# Fitting a minibinder to a helix-turn-helix domain

An arginine near the end of a helix offers a binder two kinds of chemistry: a charged tip that can form hydrogen bonds and salt bridges, and a hydrocarbon stem for nonpolar groups to lean on. Here it belongs to a helix-turn-helix domain protein from Burkholderiales genera incertae sedis.

Target sequence: MSMLTTVYLIERYGLRLSMEQLAQVLGLAVATLHARIARGELGIPTYVDGKMRFADVRDVAEYLDIKRQEAQDALHAH

Starting minibinder, 87 residues: GKSIILESEDYILTVFEMEDGKVFALLEEKDDPAGDNAQAFELPPENPTPEEYRRIAEEAKRIMERVNGSLEGVTITLSKELAELLQ

Backbone model:
Amino acid sequence: MSMLTTVYLIERYGLRLSMEQLAQVLGLAVATLHARIARGELGIPTYVDGKMRFADVRDVAEYLDIKRQEAQDALHAH
Amino acid sequence: GKSIILESEDYILTVFEMEDGKVFALLEEKDDPAGDNAQAFELPPENPTPEEYRRIAEEAKRIMERVNGSLEGVTITLSKELAELLQ
């Protein structure tokens, strides 16, 4: 996990991201994000607190690091 | 969470309840990876009772039937929470 990614996300969003913030980070429409969650197709854990759904910033950072690693692996595999 | 997923060869219709109790449907074409033709719309009422959810499910089936041409080959999946509510 990149410490810089986590620090950046904390500085911008805090310790957890709302679904609107997560959609922005992932480049998705909010409705698309919710549909993927409903279908079990989002690779980021989310949880409900009150009337809001959130993702922990550490889980978001981990997801981004995994996607970065996958892209680098694909590039080097030629 | 409470959701209904209707899926055919060409379409997927995802009905989901937001945490504030509003219910939305997202209609997507499977050959549209960019989502250029995706349509989102609210399904009344918010905070549905079990009876109202049964009506929402019937409306979702009508929507899928209209766009897909039939319900033949359409799978319908209820989330665990919704399935338990409607028992």
């Amino acid at each position: 996990m990149s410490m810089l990614t986590t620090v950046y996300l904390i500085e911008r969003y805090g310790l957890r991201l709302s679904m609107e913030q997560l959609a922005q980070v992932l480049g998705l429409a909010v409705a698309t994000l919710h549909a993927r969650i409903a279908r079990g197709e989002l690779g980021i854990p989310t949880y409900v607190d009150g009337k809001m759904r959130f993702a922990d910033v550490r889980d978001v950072a981990e997801y981004l690091d995994i996607k970065r690693q996958e892209a680098q692996d694909a590039l080097h595999a030629h | 969470g409470k959701s209904i997923i209707l899926e055919s060869e060409d379409y997927i219709l995802t009905v989901f309840e937001m945490e504030d109790g509003k219910v939305f449907a997202l209609l997507e074409e499977k050959d549209d990876p960019a989502g250029d033709n995706a349509q989102a719309f609210e399904l009344p009422p918010e905070n549905p009772t079990p009876e109202e959810y049964r009506r929402i499910a019937e409306e979702a089936k009508r929507i899928m039937e209209r766009v897909n041409g039939s319900l033949e080959g359409v799978t319908i999946t209820l989330s665990k929470e919704l399935a338990e509510l409607l028992q």

All structures and binding outcomes below are computational estimates, and none has been measured.

The starting binder lays its β-sheet against the target helix that carries Ala31, Thr32, His34, Ala35 and Arg39, while a binder loop reaches toward target Val48, Lys51 and Arg53. Each step makes one or more substitutions in the parent sequence, meaning the best design so far, and is judged against it.

## The sheet face and its neighboring loop

Step 1 is L26V/A40V. Binder Leu26, on strand 3, rests against target Ala31, Thr32 and Ala35, while binder Ala40, on strand 4, grazes target Ala31. With L26V/A40V, the binder is predicted to bind more tightly, and this variant becomes the parent sequence.

Val26 keeps both target alanines but leaves Thr32, and Val40 remains marginal. Binder Thr14 now leans on target Arg39, binder Phe16 trades target Ala31 for Ala38, and the backbone of binder Pro33 hydrogen-bonds to target Arg36. Binder Glu19 loses target Met52. A shorter residue at 26 may let the sheet settle differently, though neither substitution is tested alone.

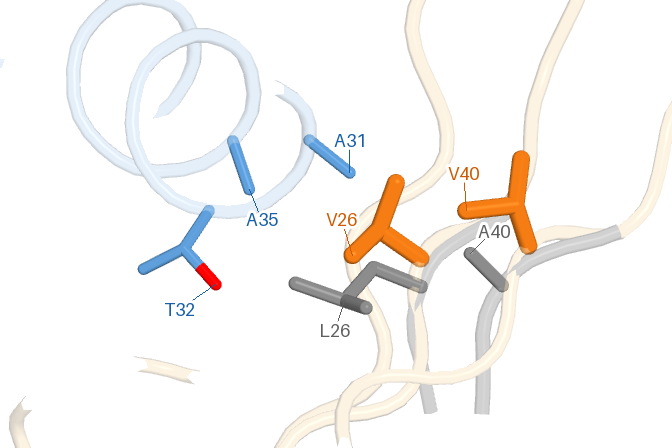
L26V/A40V beside target Ala31, Thr32 and Ala35, with old side chains in gray, new ones in orange and target residues in blue. Only one of the repeated predictions is pictured each time, with dashes for its possible hydrogen bonds; the discussion ignores those that don't recur across predictions.

Step 2 is F16L/P33K. Binder Phe16, on strand 2, covers target His34, Ala35 and Ala38, and the loop residue Pro33 has its backbone bond to target Arg36. This variant's affinity is estimated to be lower than that of the parent sequence, which is retained. The binder adopts another pose, with Leu16 on target Ala31 and the Lys33 backbone bonded to target Lys51. Either substitution could be responsible.

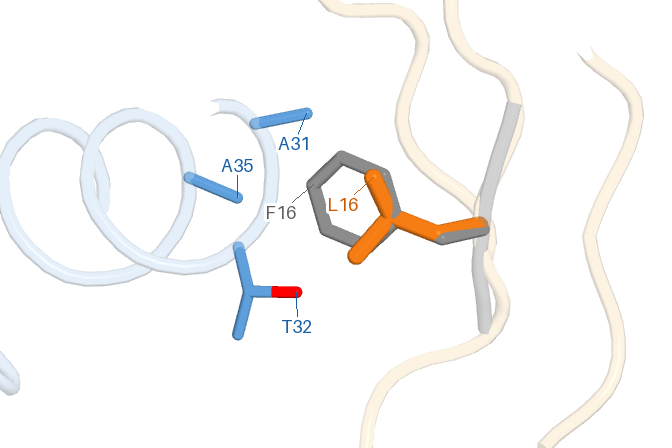
F16L near target Ala31, Thr32 and Ala35, with the old binder laid onto the new pose.

Step 3 makes F16L alone, again removing the ring that covers target His34, Ala35 and Ala38. The variant is modelled as binding far less tightly and is set aside. The pose changes again, with Leu16 against target Ala31, so this substitution suffices to displace the binder. Leucine is hydrophobic, but its shorter, forked shape probably cannot span the same patch.

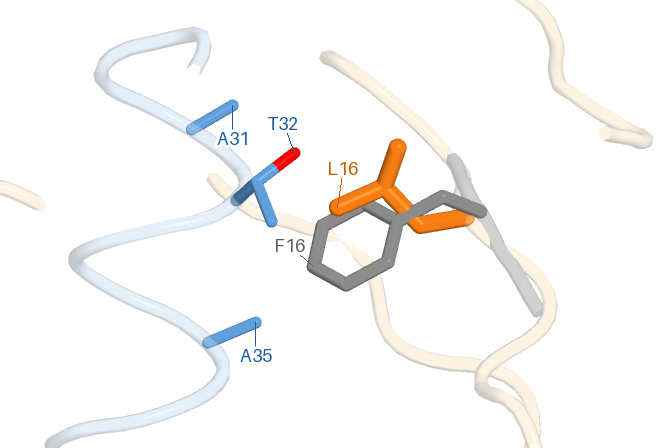
F16L alone, with target Ala31, Thr32 and Ala35 and the old binder superimposed on the new pose.

Step 4 is A34D, in a binder loop where Ala34 shares a backbone-to-backbone hydrogen bond with target Ala29. The A34D form is predicted to perform far worse than the parent sequence and is dropped. No reliable pose emerges. A backbone bond requires close approach, which may leave little room or water for a charged side chain.

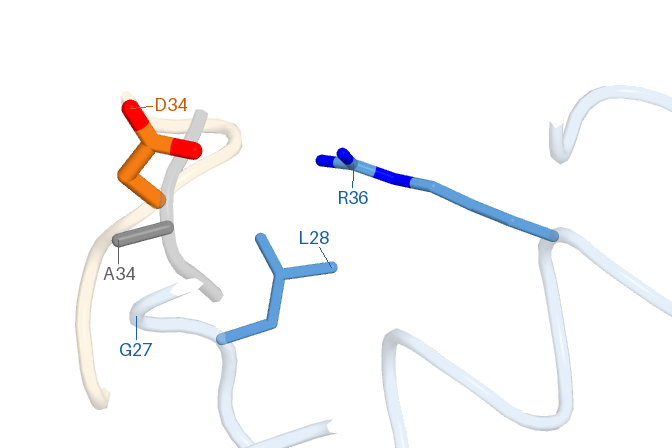
A34D laid onto the earlier design's pose, near target Gly27, Leu28 and Arg36.

## Around target Arg39

Step 5 is I5T, on strand 1, where binder Ile5 lies against target Arg39. Incorporating I5T is expected to boost affinity, and it joins the parent sequence. Thr5 still contacts the arginine, and hydrogen bonds appear elsewhere, from binder Ser3 to the backbone of target Ala38 and between binder Glu28 and target Thr32. Threonine keeps the β-branching that suits a strand, and its smaller size may let its neighbors approach the helix.

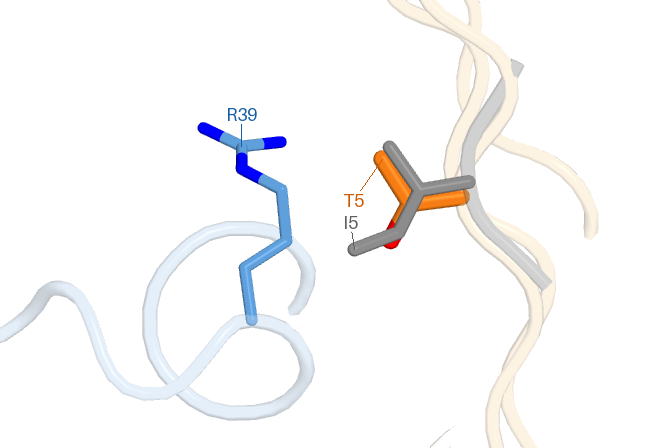
I5T beside target Arg39.

Step 6 is F16G/E28D. Binder Phe16 covers target His34, Ala35 and Ala38. Binder Glu28, on strand 3, forms a salt bridge with target Arg39 and both touches and hydrogen-bonds to target Thr32. The computed verdict is strongly destabilizing for binding, so the parent sequence stands. The variant has no dependable pose. Glycine removes the ring and aspartate shortens the acid's reach, but their effects cannot be separated here.

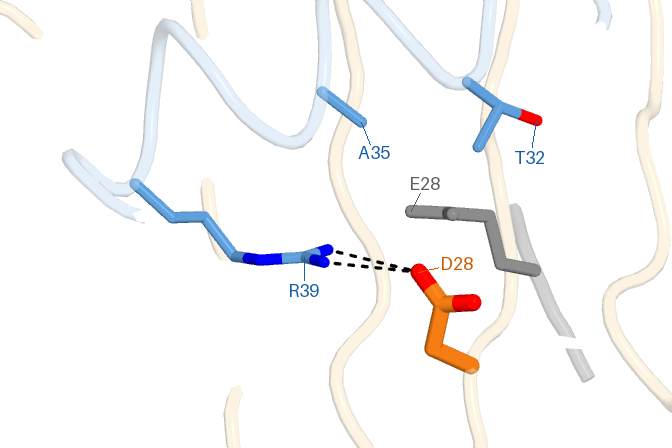
E28D with target Thr32, Ala35 and Arg39.

Step 7, E28T, changes only the glutamate that links target Thr32 and Arg39. With E28T, the binder is predicted to bind far less tightly, and the substitution is rejected. Its placement is uncertain. Threonine suits strands, but it is short and neutral, so this position probably depends on glutamate's length, its charge or both.

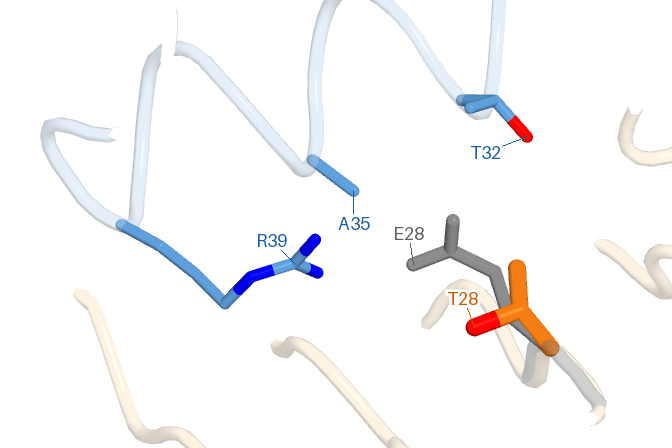
E28T laid onto the earlier design's pose, with target Thr32, Ala35 and Arg39.

Step 8 is T14F. Binder Thr14, on strand 2, sits against target Ala35 and Arg39 and hydrogen-bonds to the arginine. The variant's affinity is estimated to be far below that of the parent sequence, which stays. No trustworthy pose is found. Phenylalanine lacks the hydroxyl, and its ring probably crowds a spot where sheet and helix lie close together.

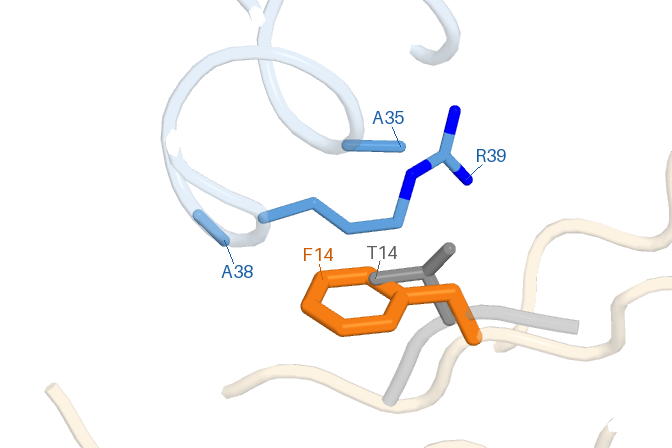
T14F with target Ala35, Ala38 and Arg39.

## From the rim to the central strands

Step 9 is D36K, which reverses the charge of a binder loop residue with no steady target contact. This variant is modelled as binding more tightly and becomes the parent sequence. Lys36 has no steady partner either, so contacts do not explain the gain. One possibility is a change in the loop's preferred shape or in the charge balance of this acidic binder.

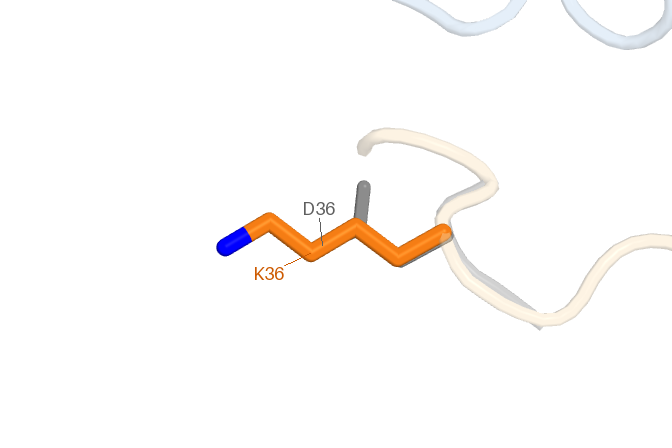
D36K, with no target residue close enough to be drawn.

Step 10 is S3T, on strand 1, where binder Ser3 hydrogen-bonds to the backbone of target Ala38. The S3T form is predicted to perform on a par with the parent sequence, so serine stays. Thr3 preserves the bond and also nestles against that alanine. The shared hydroxyl seems to matter more than the added methyl group.

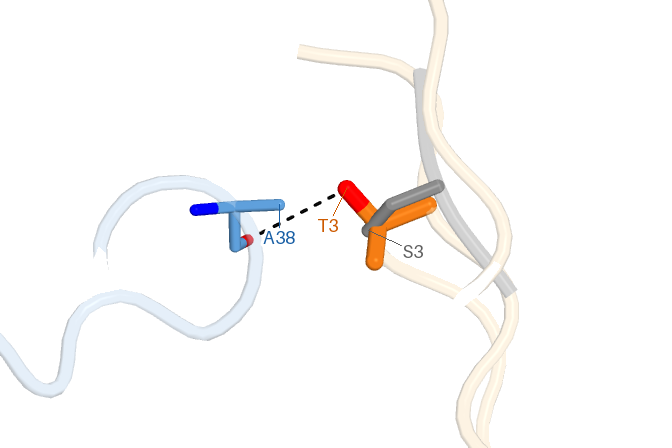
S3T beside target Ala38.

Step 11 is T5S/V26L. Binder Thr5 by now only brushes target Arg39, while binder Val26 rests on target Ala31 and Ala35. Incorporating the pair is expected to reduce affinity sharply, and neither is kept.

Ser5 still brushes the arginine, but Leu26 meets target Ala31 and Thr32 and leaves Ala35. Binder Phe16 loses target Ala38, binder Glu28 no longer presses against target Thr32, and binder Ala34 loses its backbone bond to target Ala29. The longer leucine may prop the sheet away from the helix, consistent with step 1, although T5S could contribute.

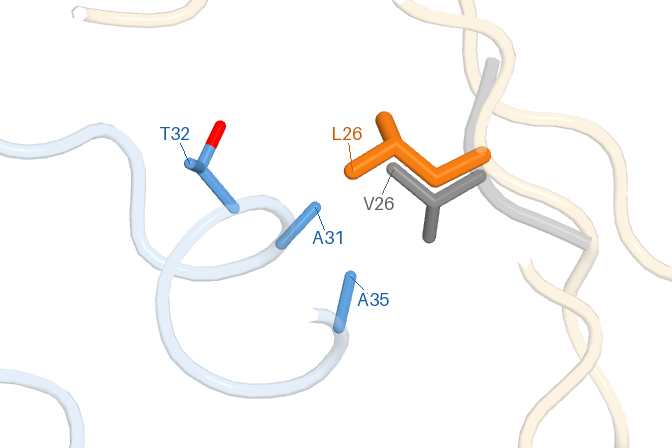
V26L with target Ala31, Thr32 and Ala35.

Step 12 is T14M, replacing the threonine that touches target Ala35 and bonds to target Arg39. The change is computed to be strongly destabilizing for binding and is discarded. The binder cannot be placed with confidence. A flexible chain thus fares as poorly as a rigid ring, suggesting that position 14 needs small size, a hydroxyl or both.

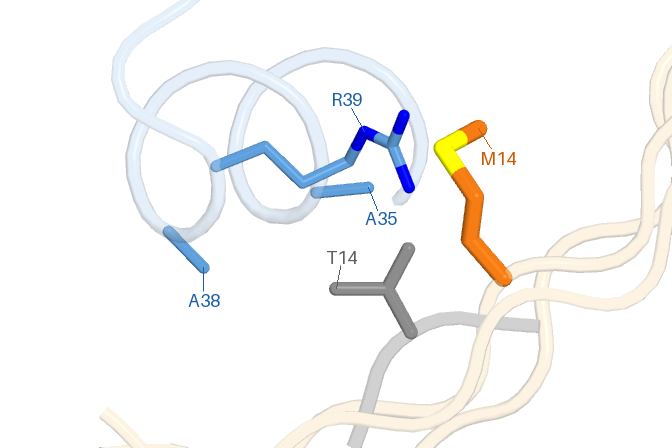
T14M with target Ala35, Ala38 and Arg39.

Step 13 is V40W, on strand 4, where binder Val40 just reaches target Ala31. With V40W, the binder is predicted to bind about as tightly, and valine stays. Trp40 makes fuller contact with that alanine, but binder Phe16 loses target Ala35. The gain at the edge may be offset at the center.

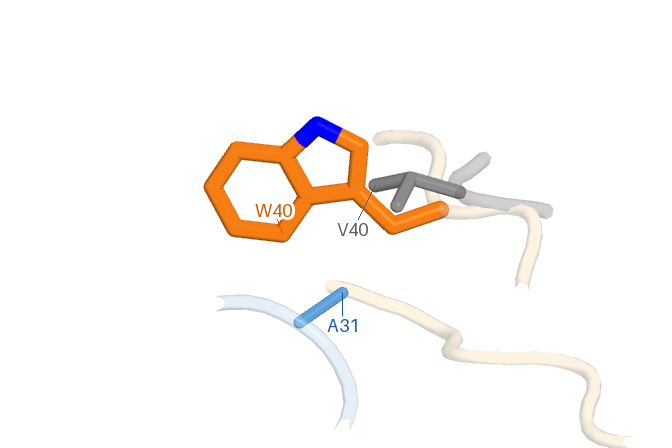
V40W beside target Ala31.

## The flanking loops and the sheet between them

Step 14 is I12D/D20Q. Binder Ile12, on strand 2, lies against target Arg39, and binder Asp20, in a loop, skims target Lys51. The variant's affinity is estimated to be lower, leaving the parent sequence unchanged. Gln20 contacts the lysine and hydrogen-bonds to its backbone, but Asp12 scarcely reaches the arginine. Lost nonpolar contact at 12 is a plausible cause, though it is not isolated. An acid placed near an arginine does not necessarily form a salt bridge.

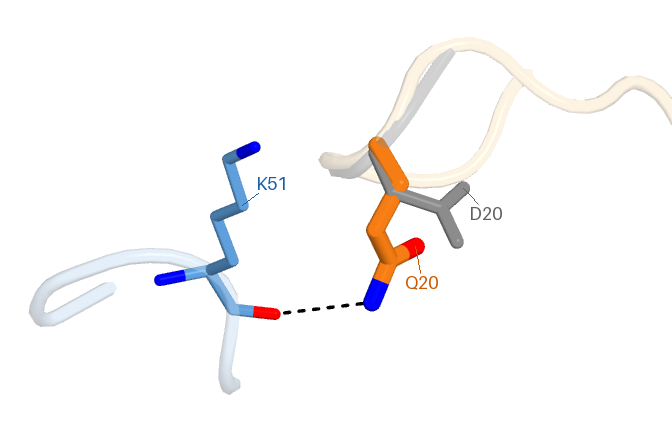
D20Q beside target Lys51.

Step 15 is S3M/D20S. Binder Ser3 bonds to the backbone of target Ala38, and binder Asp20 lightly touches target Lys51. This variant is modelled as binding less tightly and is not carried forward. Met3 lies against target Ala38 and Arg39 without the hydrogen bond, Ser20 has no steady partner, and binder Glu28 loses its close fit against target Thr32. The missing hydroxyl at 3 would fit step 10, but D20S may share the cost.

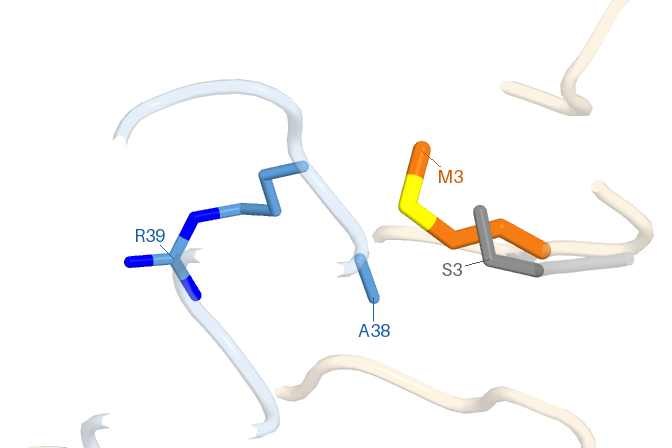
S3M with target Ala38 and Arg39.

Step 16, I12V/V26A, trims binder Ile12, which contacts target Arg39, and binder Val26, which contacts target Ala31 and Ala35. This form is predicted to perform worse than the parent sequence, which is kept. Val12 still meets the arginine, whereas Ala26 hardly reaches either target alanine. An underfilled space at 26 is a likely explanation, although the shorter side chain at 12 may also matter.

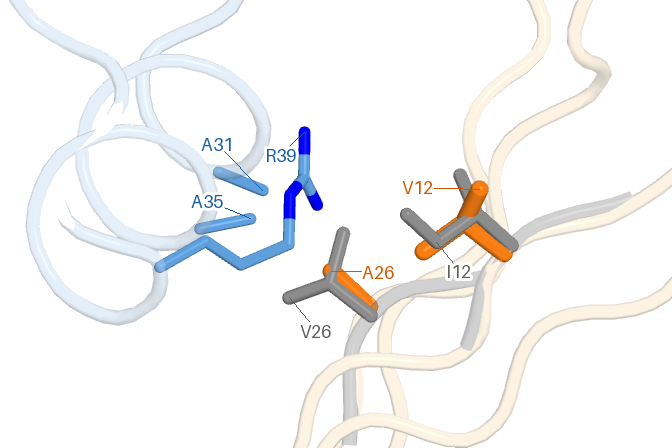
I12V/V26A with target Ala31, Ala35 and Arg39.

Step 17 is D20W, at the loop position that skims target Lys51. Incorporating D20W is expected to leave affinity about the same, so aspartate stays. Trp20 lies against the lysine with no evident benefit. Tolerance of so large a change suggests a permissive position, and points tentatively to the other substitutions in steps 14 and 15.

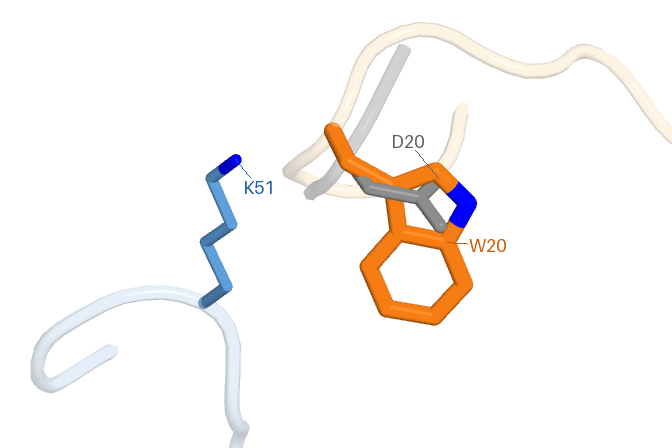
D20W beside target Lys51.

Step 18 is F16M/E19V. Binder Phe16 covers target His34, Ala35 and Ala38, while the loop residue Glu19 contacts target Val48, Lys51 and Arg53, forming a salt bridge with the last. The computed verdict is neutral for binding, and the parent sequence stands.

Met16 reaches the same residues as the ring, probably because it extends farther than leucine. Val19 keeps target Val48 and Lys51 but loses Arg53. That salt bridge may be dispensable, unless the two substitutions compensate for each other.

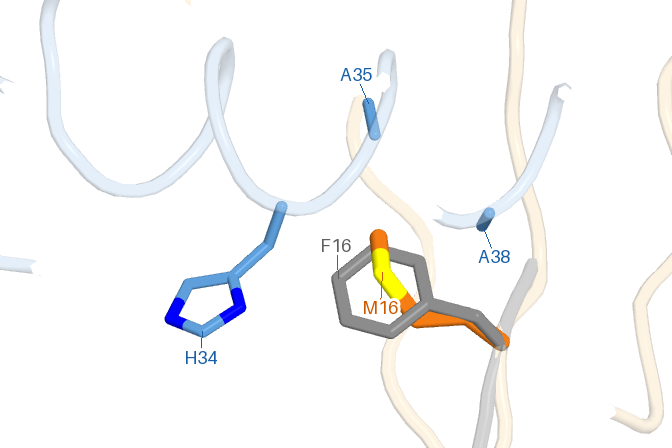
F16M with target His34, Ala35 and Ala38.

Step 19 is G35Y, where binder Gly35, in a loop, passes lightly over target Ala29 and Thr32. With G35Y, the binder is predicted to bind far less tightly, and glycine is retained. Tyr35 contacts target Arg36, but binder Ser3 and Ala34 lose their bonds to the target backbone, and binder Glu28 loses its close fit against target Thr32. The loop probably needs glycine's small size or backbone freedom to lie near the target.

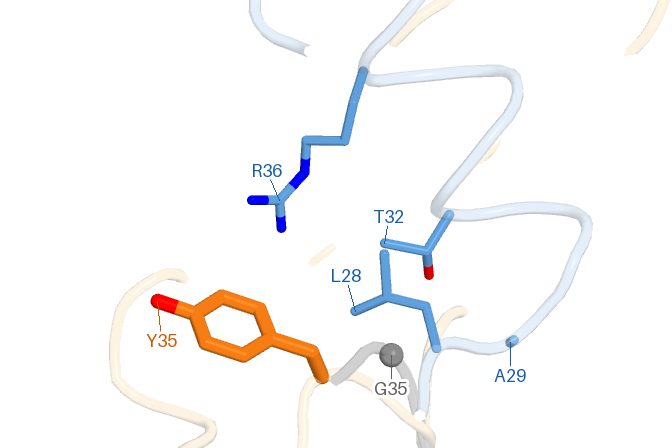
G35Y with target Leu28, Ala29, Thr32 and Arg36.

## The whole interface

The best design carries I5T/L26V/D36K/A40V. Its predicted binding is far better than that of the starting design, and its interface is modelled with confidence.

Final sequence: GKSITLESEDYILTVFEMEDGKVFAVLEEKDDPAGKNAQVFELPPENPTPEEYRRIAEEAKRIMERVNGSLEGVTITLSKELAELLQ

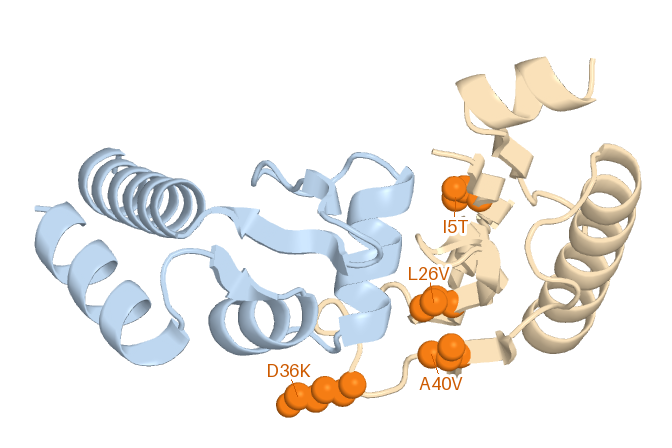
The whole final complex, with the target in pale blue, the binder in pale orange and side chains that differ from the start as orange spheres.

The predictions favor a sheet fitted closely to the target helix. Over target Ala31, His34, Ala35 and Ala38, that means a hydrophobic side chain with enough reach at binder position 16, phenylalanine or possibly methionine, and a medium-sized one at 26, where valine looks best in paired substitutions. Around target Arg39, they favor nonpolar contact from binder Ile12, a small hydrogen-bonding residue in Thr14, a long acid in Glu28, and threonine over isoleucine at 5.

At the edges, they favor a hydroxyl at binder position 3 and a compact Pro33–Ala34–Gly35 loop that bonds through its backbone. Lysine is preferred to aspartate at binder position 36 for reasons the contacts leave open, while 20 and 40 accept tryptophan without predicted gain. The substitutions to avoid are those that put bulk at 14 or 35, aspartate at 34, leucine at 16 or a short neutral residue at 28, and a new contact offers little predicted benefit if it unseats the existing ones.